Q: The target is a bacterial peroxiredoxin, with this sequence: MEQTKKPYRYCIFLHSGSYDRVFQAMSISNVVLATGGEVHIFFSYGALRRLVKGRTDDAVIEGEPAFFKAEIEKNIARGTIDSITEMIDMARRFGRFRIYACTGSMAILNIARDELIDAVDQSMGLVSFLQLVKDADQVLYI
The starting design is a 66-residue minibinder: GKEELERKLEYAKKAVAQRIALEEFVRESEFKNEKVKEAVLQIVRGMREYDEELVKKLEEEIRALS

This is the structural model for those sequences.
């Protein structure tokens, strides 16, 4: 059978802003993209903070002591792990990766569009994101 | 202060109502993959539960100021 031209669609609901959770979401995204799929990722609440300029790589794991911050920063500096920014940059090079900022969360958290990193493709509400999800092959909640 | 907490409470209550309506919208919608639809329903319920906990927490904080 000939391969269809429509890429396999993952839609990710990213709620947690914890470094380990966001790292996992980006790792999954890069694997999906590298294998020919497409990724639409919706950042809400805690995760939305990662889209604020200067906050993307904050080495914070929710509920963990501050010493994990130093270990994460050290390993990023050594090159043993990628930063979230580096993983976003890698994902964007595939051209099938889209980042969406939740407008509801922006309103609750008092975050303006001009505070967001340039990598954000669009701000939208959950109902609008669900139009993309209706055609998804896989959905994840992180 | 108290006024800010009351504004946040208003938004959280509105969010709960919106999640209830959203769940019905999802049920009535056609999805390419029925397993995805089931997962989305669970996600929306989880969002509602999160917002309900936020309402409860904000109400407690406001009461503590009176």
Where do they meet?

A: The binder's two helices and connecting loop cover target strand residues F13, V139 and Y141, helix residues I108 and L126 through D135, and loop residues H15, Y45 and D137. All structures and binding changes here are computed, and none is confirmed by measurement.

Q: What does M47H+D51Q do?

A: It is predicted to destabilize the complex greatly, and no reliable pose emerges. In the binder's second helix, M47 lies against target F13 and L126, and D51 hydrogen-bonds to target Y45. Histidine may be too polar for that greasy patch, or glutamine may miss the bond.

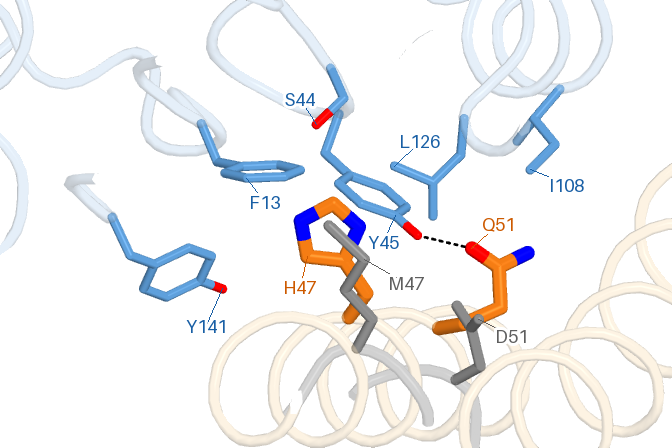
M47H+D51Q near target F13, Y45 and L126, with old side chains gray, new ones orange and target residues blue. In every panel, a dashed line is a polar contact in that particular model; a bond that most other predictions lack is treated as absent in the text.

Q: And K32Q+I43F?

A: This mutant ranks far lower, with its placement uncertain. Binder loop residue K32 makes a backbone hydrogen bond with target K134 and a salt bridge with target D137, which neutral glutamine cannot form. Binder I43, in the second helix, rests on target F13 and Y141, where a phenyl ring may be too bulky.

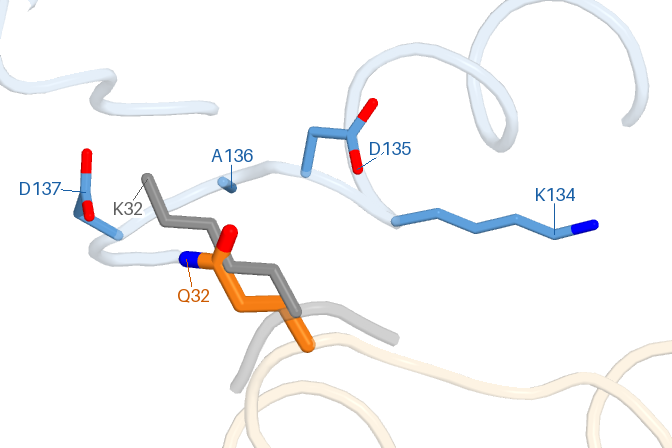
K32Q beside target K134, D135 and D137.

Q: How does L22W+D51L fare?

A: Predicted binding is reduced, and the pose is unresolved. L22, in the binder's first helix, meets target L126 and L130, where tryptophan might not fit. Leucine at binder position 51 also cannot hydrogen-bond to target Y45, so either edit could be responsible.

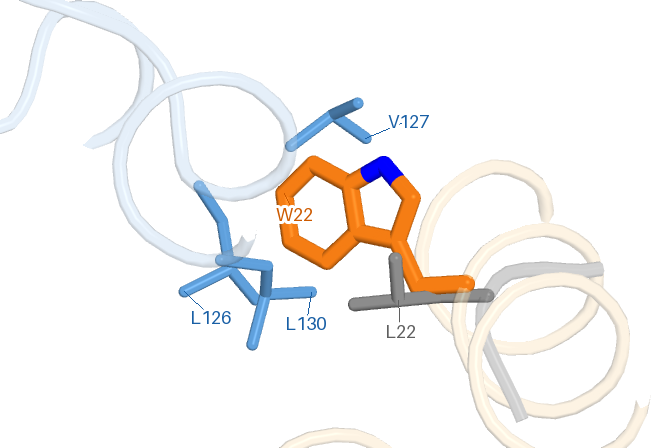
L22W beside target L126, V127 and L130.

Q: What about A12V+F25V?

A: The pair is predicted to stabilize the complex and becomes the incumbent, the best design so far. In the binder's first helix, V12 reaches target I108, which alanine did not, while V25 gives up phenylalanine's contact with target K134. Binder D51 also settles against target Y45. The added hydrophobic contact is a plausible cause, though neither edit is tested alone.

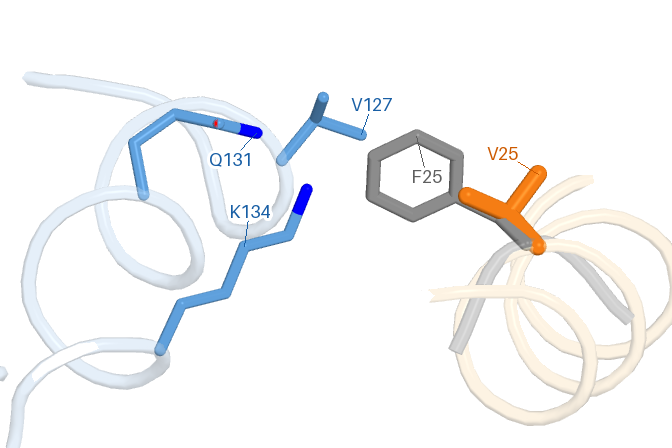
F25V near target V127, Q131 and K134.

Q: What follows from Q18E+A39Q?

A: Predicted binding is improved, and both edits are carried forward. In the binder's second helix, A39 only grazes target V139, whereas the longer glutamine lies against it. First-helix position 18 has no lasting contact before or after. Elsewhere, binder R7 gains a hydrogen bond to the backbone of target I108, and binder R19 meets target L126, so part of the benefit may be indirect.

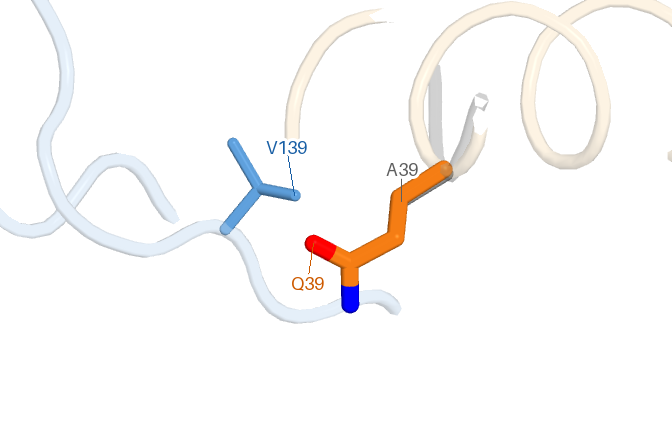
A39Q beside target V139.

Q: And S29E+I43D?

A: Predicted binding is sharply reduced, with no dependable pose. Binder loop residue S29 only skims target K134. The likelier problem is aspartate at binder position 43, which would bury a charge against target F13 and Y141.

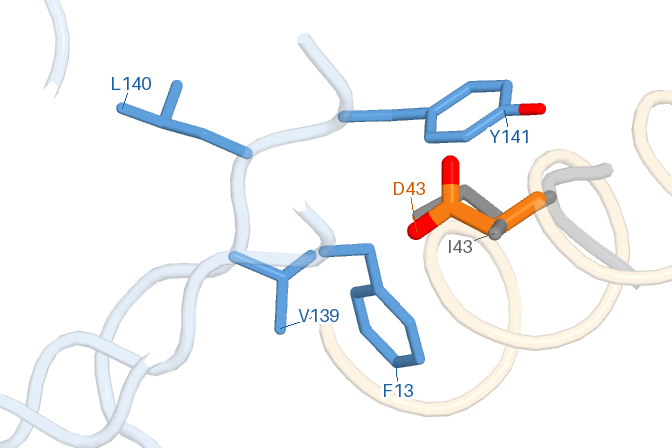
I43D laid onto the earlier design's pose, near target F13, V139 and Y141.

Q: What happens with A17E+L22G?

A: It ranks higher and becomes the incumbent. Binder position 17 stays out of contact, and G22 trades leucine's packing on target L126 and L130 for a light touch on target V127 and L130. Binder E18 now lies against target L126 and hydrogen-bonds to the backbone of L126 and V127, while binder R19 leaves target L126 and binder M47 leaves target F13. Removing bulk may let the glutamate reach the start of that target helix, where exposed backbone NH groups suit a carboxylate.

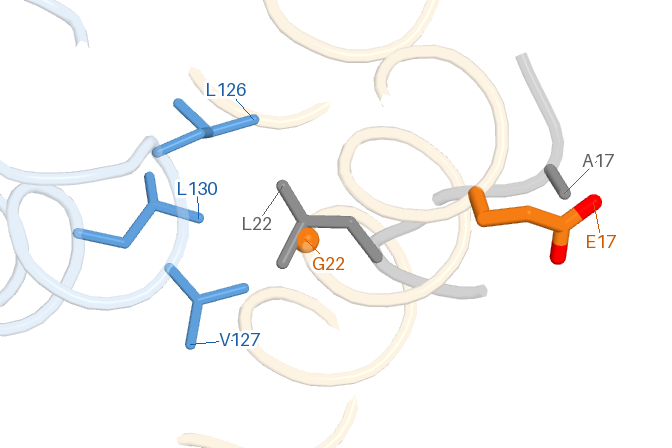
L22G+A17E near target L126, V127 and L130.

Q: How about E18F+L54I?

A: This mutant ranks lower than the incumbent. Binder F18 cannot make glutamate's hydrogen bonds and only brushes target L126 and V127. In the binder's second helix, I54 keeps leucine's contact with target Y45, so the lost bonds seem the better explanation.

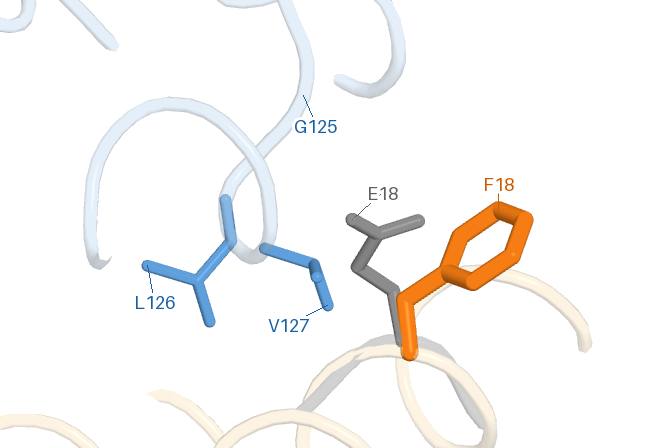
E18F beside target G125, L126 and V127.

Q: And R7E+I43Q?

A: A large destabilization of the complex is predicted. In the binder's first helix, R7 hydrogen-bonds to the backbone of target A107 and I108, and glutamate loses both bonds. Binder Q43 still meets target F13 and Y141 but loses V139, and sets a polar amide on a hydrophobic surface. Despite some new contacts, binder Q39, M47 and Y50 each lose a partner too.

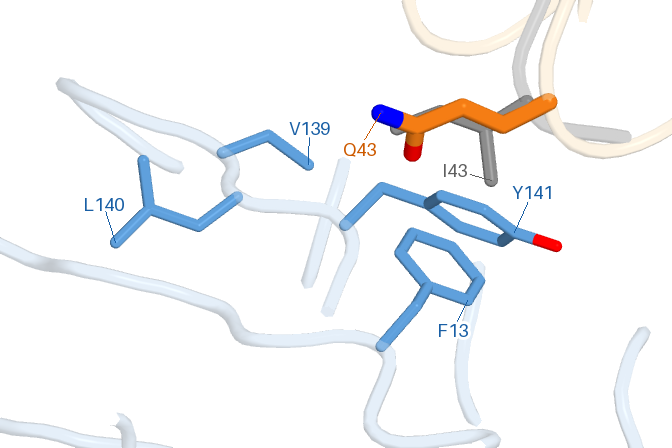
I43Q near target F13, V139 and Y141.

Q: What does E18F+N33Q give?

A: Predicted binding is greatly reduced, and the binder cannot be placed with confidence. Phenylalanine again removes binder E18's hydrogen bonding. Binder loop residue N33 has only slight contact with target A136 and D137, so the contacts don't explain why this drop exceeds that of E18F+L54I.

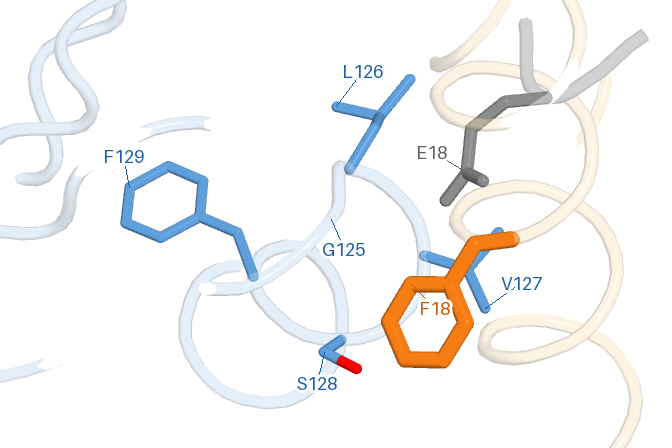
E18F laid onto the earlier design's pose, near target G125, L126 and V127.

Q: And A21Q+L54Q?

A: Predicted binding is essentially unchanged, so the incumbent stays. In the binder's first helix, Q21 firms up alanine's faint contact with target V127, and K8 reaches target I108, while binder Q54 lets go of target Y45. These changes may cancel, or each may matter little.

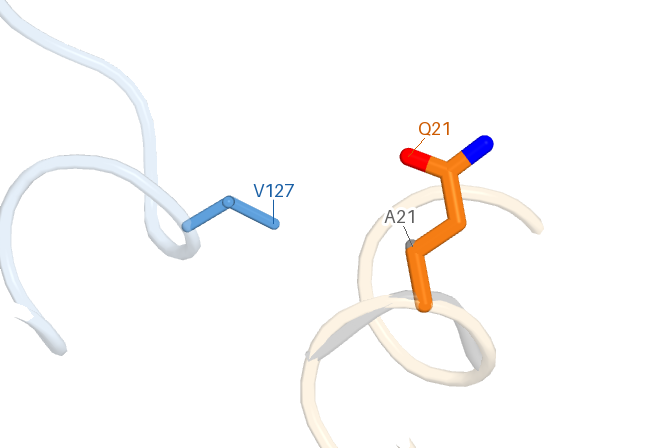
A21Q beside target V127.

Q: What about I43Y+Y50L?

A: The mutant ranks far lower and has no trustworthy pose. Tyrosine may crowd the space binder I43 fills against target F13, V139 and Y141, echoing I43F. Leucine also removes the ring that binder Y50, in the second helix, lays against target H15 and Y45.

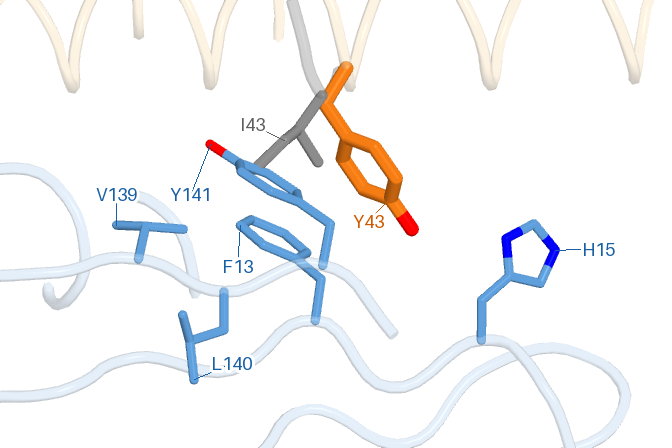
I43Y near target F13, V139 and Y141.

Q: How does S29W+L54I do?

A: It ranks about level with the incumbent and is not kept. Binder S29 by now rests on target K134, and tryptophan extends that contact to target L130 and Q131. Binder I54 stays on target Y45, while binder I43 loses target V139. The neutral result here supports blaming E18F in the earlier pairing with L54I.

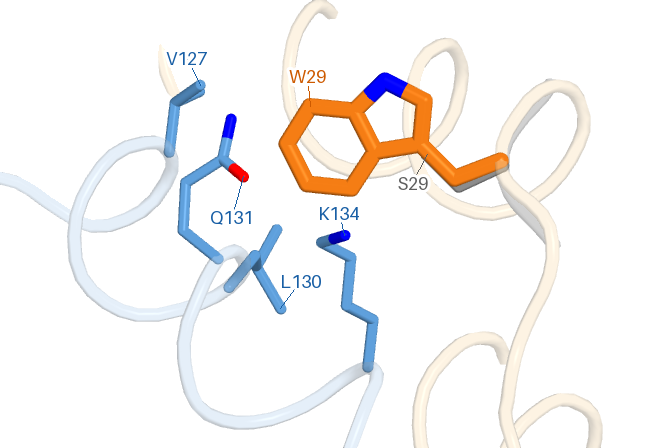
W29 from the S29W edit, beside target L130, Q131 and K134.

Q: And V40S+Y50F?

A: Predicted binding is about unchanged, and the incumbent holds. In the binder's second helix, S40 retains only a trace of valine's contact with target V133 and V139. Binder F50 still meets target H15 and Y45, suggesting the hydroxyl is dispensable. New contacts from binder V36 to target A136 and Q138, and from binder M47 to target F13, may compensate for the smaller serine.

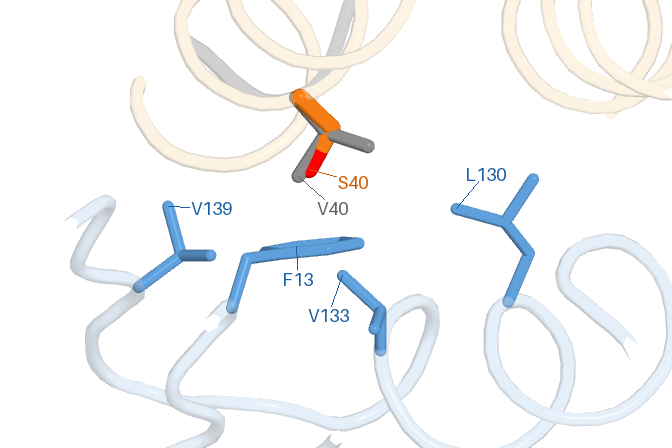
V40S near target L130, V133 and V139.

Q: What comes of E30D+Y50N?

A: The ranking hardly moves, and neither edit is adopted. Binder loop position 30 skims target K134 with either acid. Binder N50 loses contact with target H15 and Y45, and binder I43 loses target V139, so even the ring at position 50 appears optional.

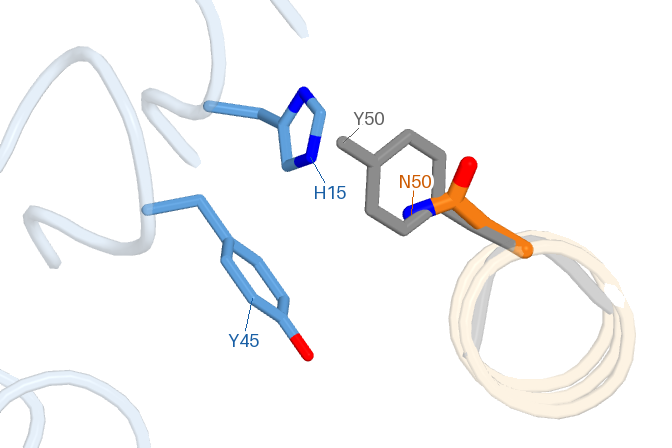
Y50N near target H15 and Y45.

Q: And A15G+Y50L?

A: These edits are predicted to destabilize the complex. Binder G15 loses alanine's slight contact with target I108, and binder L50 only grazes target H15 and Y141. Binder R19 and M47 gain hydrogen bonds to target Y45, while binder I43, M47 and L54 each lose a contact. Since asparagine is tolerated at 50, ring loss alone is an unlikely cause; glycine may loosen the first helix, or leucine may shift the packing.

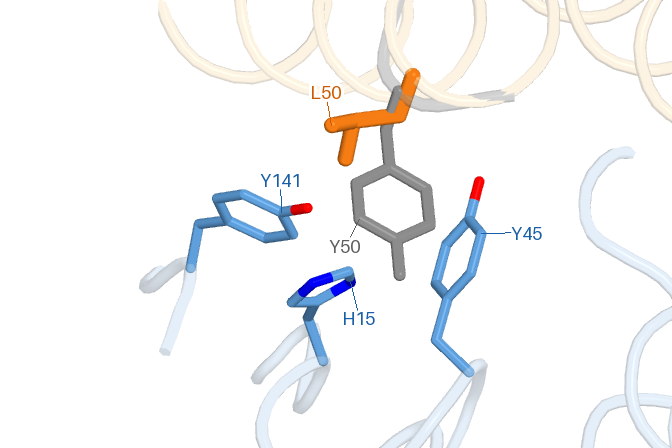
Y50L near target H15, Y45 and Y141.

Q: What about R7Y+Y50P?

A: Predicted binding is much reduced. Binder Y7 loses arginine's backbone hydrogen bonds and just brushes target A107. Binder P50 makes no lasting contact, and binder L54 comes off target Y45. Proline may distort the second helix, though the lost arginine could matter as much.

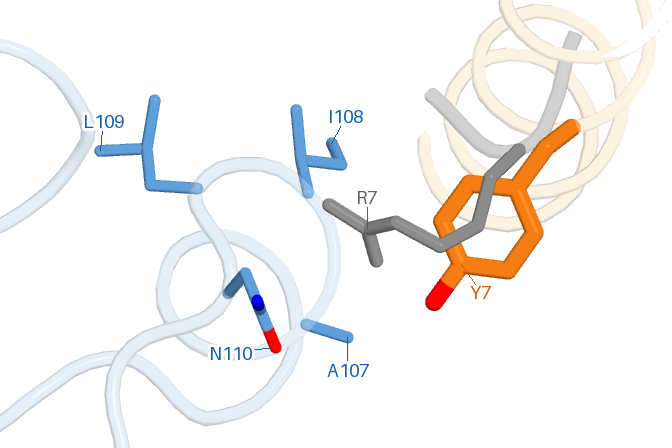
R7Y beside target A107, I108 and N110.

Q: And K32D+G46D?

A: It ranks far lower, with no credible pose. Binder D32 replaces the salt-bridging lysine with a negative charge near target D135 and D137, which probably repel it. G46, in the binder's second helix, lies close to target Y141, where aspartate may lack room.

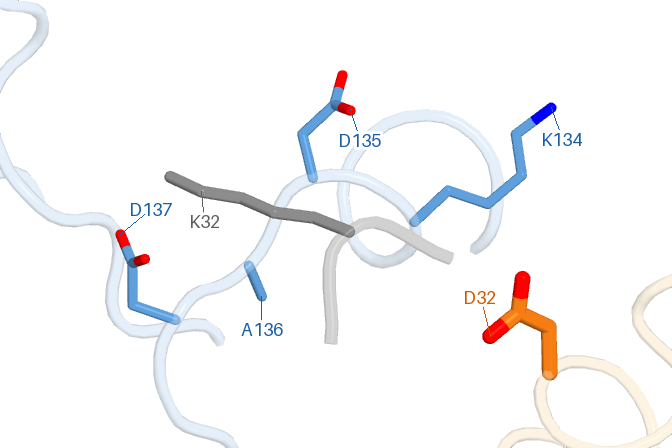
K32D laid onto the earlier design's pose, near target K134, D135 and D137.

Q: Which design is best overall?

A: The one carrying A12V+A17E+Q18E+L22G+F25V+A39Q, which ranks far higher than the start and has a confidently predicted interface. Its sequence is: GKEELERKLEYVKKAVEERIAGEEVVRESEFKNEKVKEQVLQIVRGMREYDEELVKKLEEEIRALS

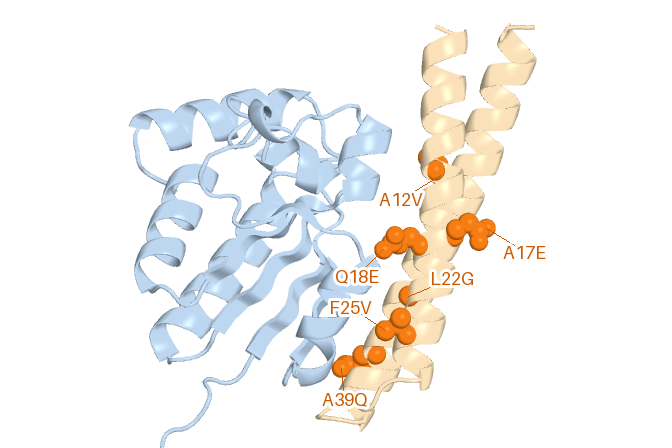
The whole final complex, with the target pale blue, the binder pale orange and side chains that differ from the start as orange spheres.

Q: What does this target want from a binder?

A: The predictions favor a hydrophobic center with polar anchors around it, although paired edits leave each residue's share uncertain. At the center, binder I43 offers a medium-sized aliphatic side chain to target F13, V139 and Y141; every mutant with an aromatic, polar or charged replacement ranks far lower. Binder V36, Q39, V44 and M47 extend this patch, while binder Y11 and V12 cover target I108.

The favored anchors are binder R7 donating hydrogen bonds to the backbone of target A107 and I108, binder E18 accepting them from target L126 and V127, and binder K32 pairing with target D137. Binder D51's bond to target Y45 also looks worth keeping, as does a small residue at binder position 22.

Binder positions 21, 29, 30, 40, 50 and 54 tolerate some substitutions without predicted gain. The predictions argue against removing the anchors, placing acids at binder positions 32, 43 or 46, and putting proline in the second helix.